User: The target is an ABM domain-containing protein, possibly just one domain of it, and the binder is a nanobody.

Target: MTEVLEITTLQLAGGLTAADFIDANTDINAYLRRQPGFRWRRIVQREDRTILDIVAYDDLARARAGAAGITGEMGDSPVHDTIDHSTVDWQMTTVLQHVEGPRR

Starting binder: QVQLQESGGGSVQAGGSLTLSCAASGYTGSFIIIGWFRQAPGKENEGVAAIYTRGGDTTYADSVKGRFTISRDNAKDTVYLRMNSLKPEDTAIYYCASTFSFNLDSKEAAYWGQGTQVTVSS

Where is the site?

Model: It spans the target's helical residues from R64 to S86, loop residues including D76 and V88, and a strand carrying D89 and W90. Numbering is sequential along each chain, rather than by an antibody scheme. All structures and outcomes here are computed, with no experimental confirmation.

User: Estimate how the binder substitutions G29F/S101A affect binding.

Model: They likely impair it severely. G29 in CDR1 grazes the target's D76, and S101 in CDR3 rests on V88. The candidate has no reliable pose, so the cause is unclear.

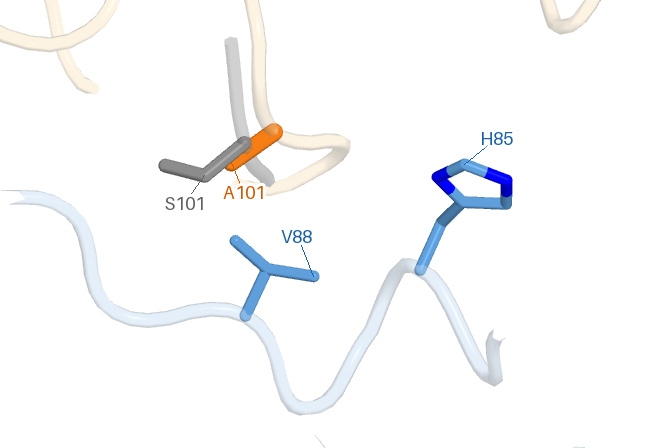
S101A near the target's H85 and V88, with the old side chain gray, the new one orange and target residues blue. Each close-up shows one of several predicted models, with close polar atoms joined by dashes; the discussion ignores those that don't recur across predictions.

User: Would S106H/A110L, in CDR3, bind any differently from the baseline?

Model: Yes, more strongly in the prediction. S106 has no stable contact, whereas histidine packs and hydrogen-bonds with the target's D89. Leucine extends position 110's reach from A68 to A67 and W90, plausibly covering more nonpolar surface. The binder's S30 loses its hydrogen bond to D76, but this becomes the baseline.

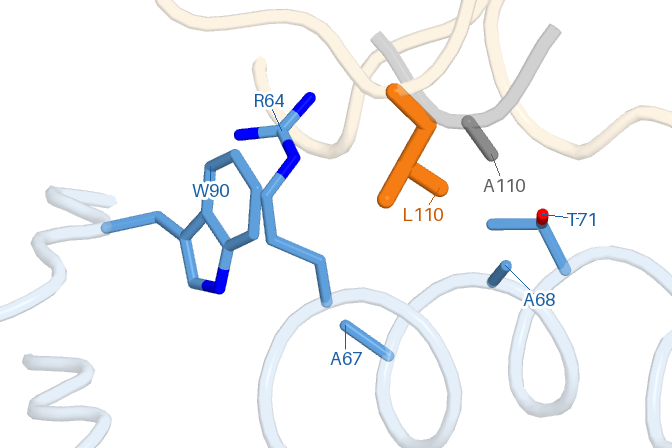
A110L with the target's R64, A67, A68, T71 and W90.

User: Would G29K/Y52L be a step backward?

Model: No, a predicted step forward. Position 29 goes from brushing the target's T71 and G72 to packing on G75 and forming a salt bridge with D76. In CDR2, leucine keeps tyrosine's contact with H85 and adds S86. Either gain might offset the contacts that the binder's Y27 and I32 lose with T71. Both substitutions carry forward.

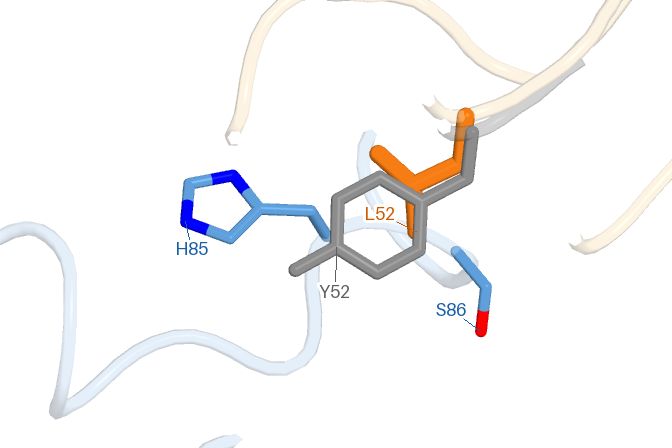
Y52L beside the target's H85 and S86, with the old binder laid onto the new pose.

User: Say whether F100M/F102Y, in CDR3, hurts or helps.

Model: It is predicted to hurt. F100 lies against the target's A67, I70, T71 and W90, and methionine keeps only the latter two. Tyrosine preserves F102's packing on S86 and backbone hydrogen bond with V88, so poorer filling at 100 seems the likelier cause.

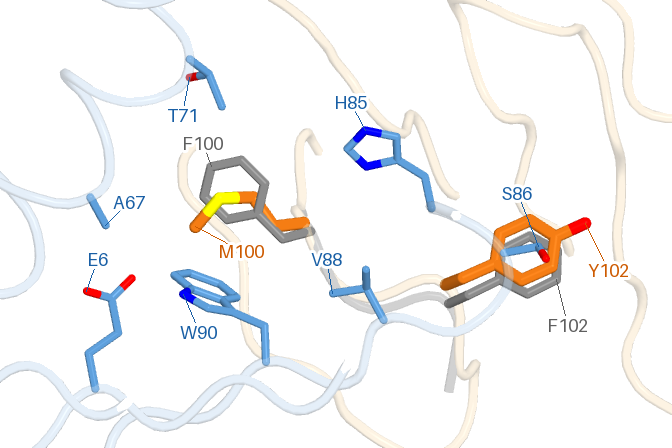
F100M/F102Y near the target's A67, T71, S86, V88 and W90.

User: Is F31L/N103D bad news for binding?

Model: Yes, according to the model. F31 in CDR1 packs against the target's T71, H80 and H85, while the smaller leucine only skims T71. Position 103 in CDR3 also loses its faint contact with V88 and D89, where a new negative charge may be unwelcome.

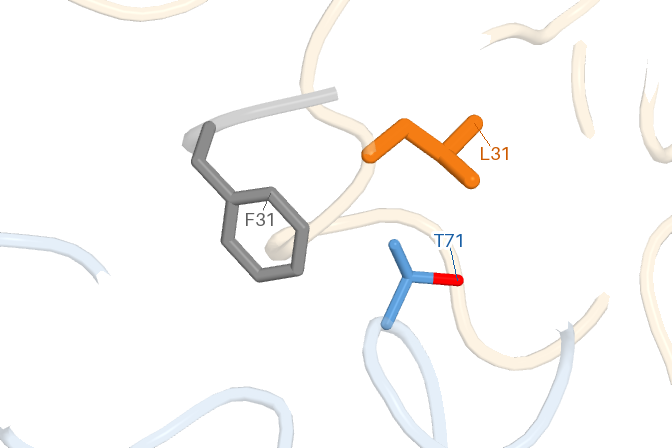
F31L beside the target's T71, with the old binder laid onto the new pose.

User: Does E108M/L110Y improve recognition of the target?

Model: No, predicted recognition worsens sharply, leaving no dependable pose. E108 in CDR3 forms a salt bridge with the target's R64 and packs on W90 and M92. Methionine cannot supply that charge, and tyrosine may fit leucine's place poorly.

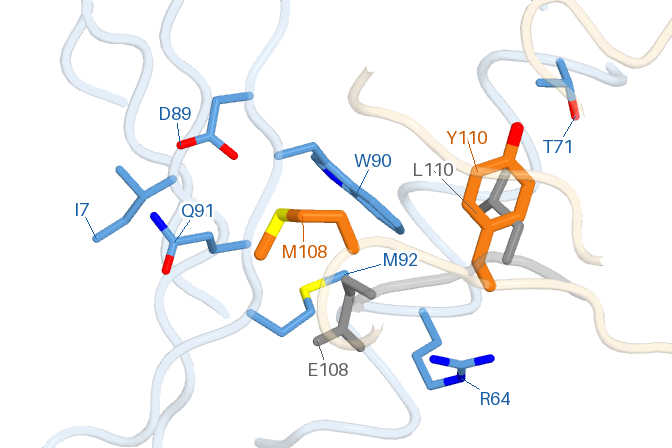
L110Y/E108M near the target's R64, W90 and M92, with the candidate laid onto the baseline's pose.

User: What is your estimate for R54Q/F102S?

Model: Binding likely suffers greatly, and the pose is uncertain. Glutamine removes the charge that pairs CDR2's R54 with the target's D81, and serine removes the ring lying on S86. Either loss could matter.

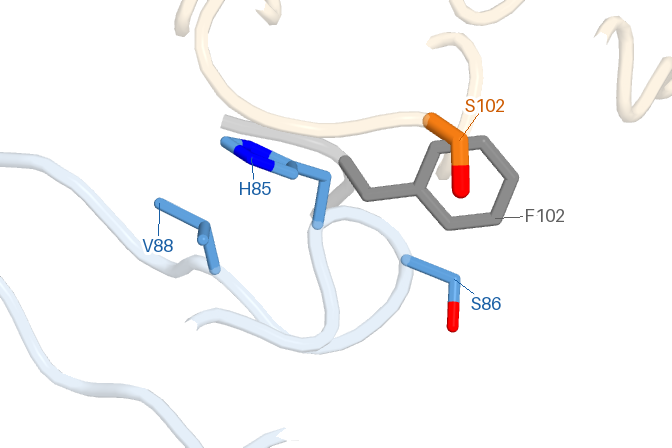
F102S with the target's H85, S86 and V88.

User: Would F100I/F102V change binding?

Model: Yes, it is expected to be much weaker, with no trustworthy pose. Both residues stay hydrophobic, but these shorter, beta-branched side chains may not reach the target surfaces that the rings cover.

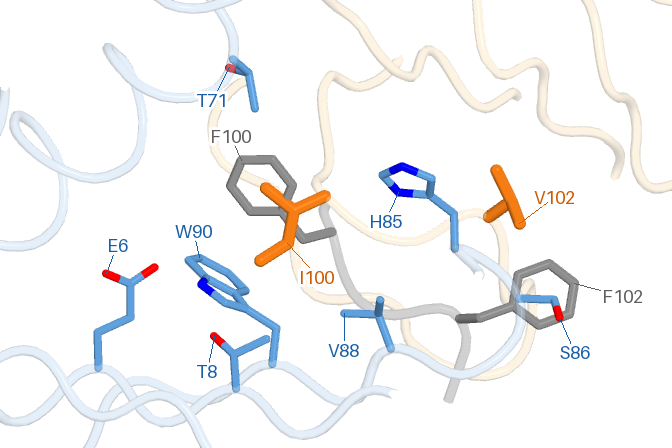
F100I/F102V near the target's T71, H85, S86, V88 and W90.

User: Is T28K/E108K a step backward?

Model: Yes, a large one in the prediction, and no convincing pose emerges. T28 in CDR1 hydrogen-bonds to the target's T71 backbone, which lysine might disrupt. At 108, lysine could turn attraction to R64 into repulsion.

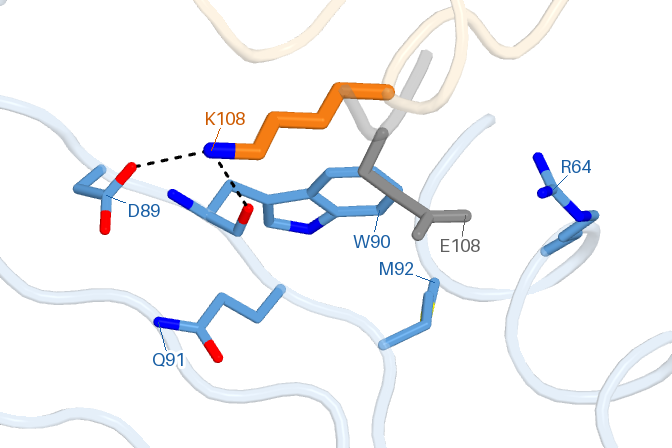
E108K with the target's R64, D89, W90 and M92.

User: Does F31R/F100Y hurt or help?

Model: It hurts badly in the model. Y100 adds hydrogen bonds to the target's A67 and T71 but loses I70, while R31 keeps none of phenylalanine's contacts. The polar gains apparently cannot replace the lost packing.

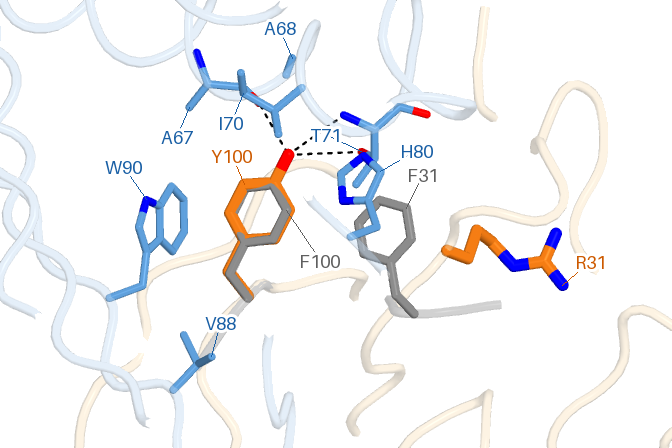
F100Y/F31R near the target's A67, I70, T71, H80 and W90.

User: Is S101Y/L110D bad news?

Model: Yes, very bad news for predicted binding, with no reliable pose. Tyrosine removes the small hydroxyl side chain at 101, which in the baseline hydrogen-bonds to the target's W90 backbone. Aspartate would put a charge against nonpolar A67, A68 and W90, which is probably costly.

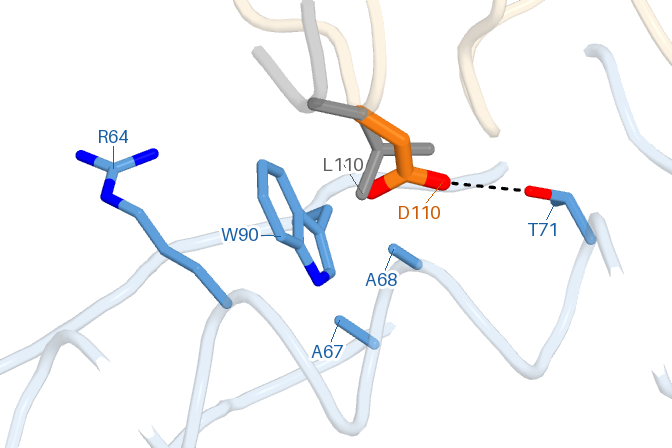
L110D with the target's R64, A67, A68 and W90.

User: Does K29W/S101M improve recognition?

Model: No, computed recognition worsens. Tryptophan gives up the salt bridge to the target's D76 and finds no lasting contact. Methionine trades serine's hydrogen bond for packing on D89 and W90. The binder's F102 also loses its backbone bond with V88, suggesting that CDR3 shifts.

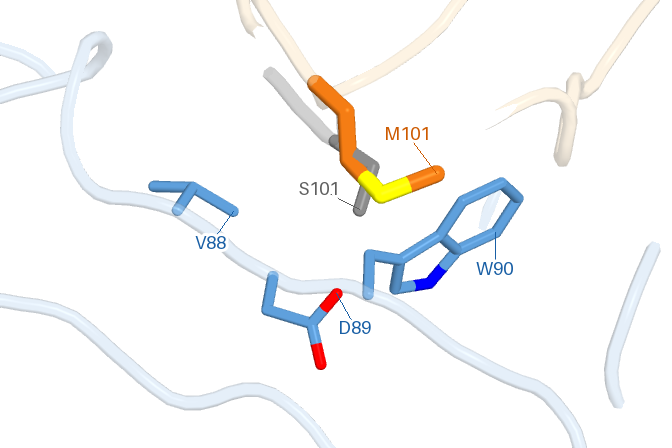
S101M with the target's V88, D89 and W90.

User: Estimate the effect of F31M/F102R.

Model: It likely impairs binding severely. M31 packs and hydrogen-bonds with the target's H85 but leaves T71 and H80. R102 stays on S86, exchanging the V88 bond for one to S86's backbone. The binder's S101 and H106 lose their hydrogen bonds to the strand, which may outweigh a new K29 salt bridge with D81.

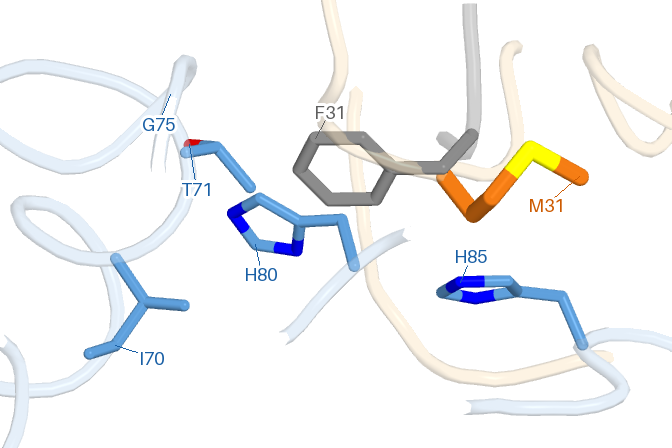
F31M near the target's T71, H80 and H85.

User: Would F100S/F102Y bind any differently?

Model: Yes, far more weakly by prediction, and without a settled pose. Tyrosine at 102 keeps its contacts when paired with M100, so suspicion falls on serine, probably too small to span the target's A67, I70, T71 and W90.

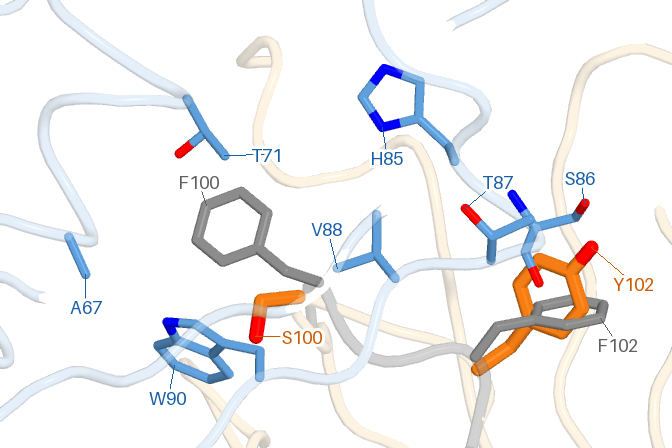
F100S/F102Y near the target's A67, T71, S86 and W90, with the candidate laid onto the baseline's pose.

User: Would L52R/F102L set the binder back?

Model: No, it is a predicted advance. R52 gives up the target's S86 but keeps H85 and adds a salt bridge to D81. L102 packs on H85 as well as S86, and its backbone bond moves from V88 to H85. The binder's I32 and I33 gain packing, though S101 loses its bond to W90. Charge pairing and a closer fit may both contribute, and this is the new baseline.

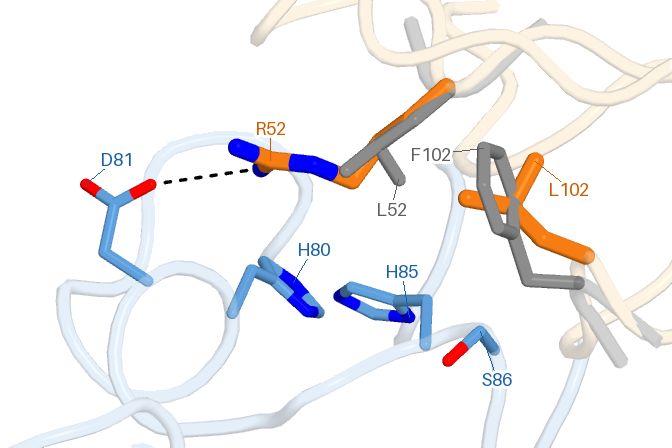
F102L/L52R near the target's H80, D81, H85 and S86, with the old binder laid onto the new pose.

User: Say whether F100Y/L110F hurts or helps.

Model: The model says it hurts. Y100 leaves the target's A67, I70 and W90 for H80, I83, H85 and V88. F110 gains T71 but loses its packing and backbone bond with R64, and the binder's S101 loses its bond to H85. The new contacts seem a poor exchange.

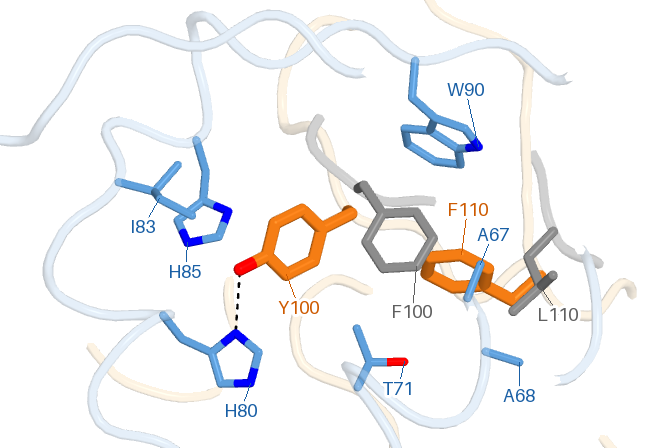
F100Y/L110F near the target's A67, T71, H80, H85 and W90.

User: Which design is best, and what does this target want?

Model: The best carries G29K/Y52R/F102L/S106H/A110L. It has a confidently modelled interface and is predicted to bind far better than the starting binder.

Best design: QVQLQESGGGSVQAGGSLTLSCAASGYTKSFIIIGWFRQAPGKENEGVAAIRTRGGDTTYADSVKGRFTISRDNAKDTVYLRMNSLKPEDTAIYYCASTFSLNLDHKEALYWGQGTQVTVSS

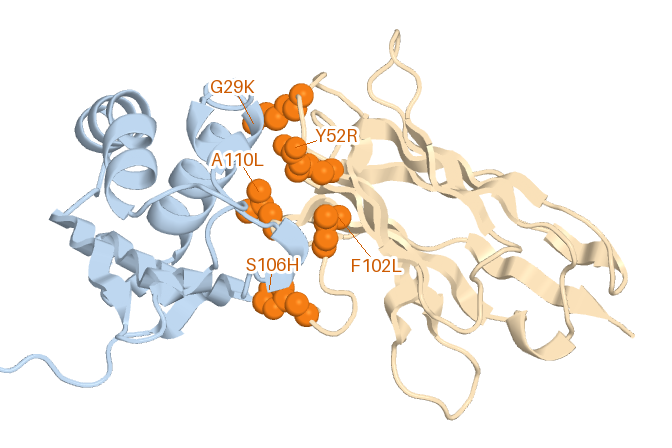
The final complex, with the target pale blue, the binder pale orange and side chains that differ from the start as orange spheres.

The predictions favor phenylalanine at binder position 100 and leucine at 110, covering the target surface around A67 and W90. Around H85, they favor leucine at 102, isoleucines at 32 and 33, and arginine at 52 pairing with D81. Serine at 101 supplies hydrogen bonds to the target's backbone, while H106 and E108 lie against W90. K29 and F31 appear worth keeping, though neither is a main contact in the final pose.

They disfavor replacing F100 or F31, putting an aromatic ring or aspartate at 110, and removing S101's hydroxyl or E108's negative charge. Because every substitution comes paired with another, these single-position preferences remain inferences.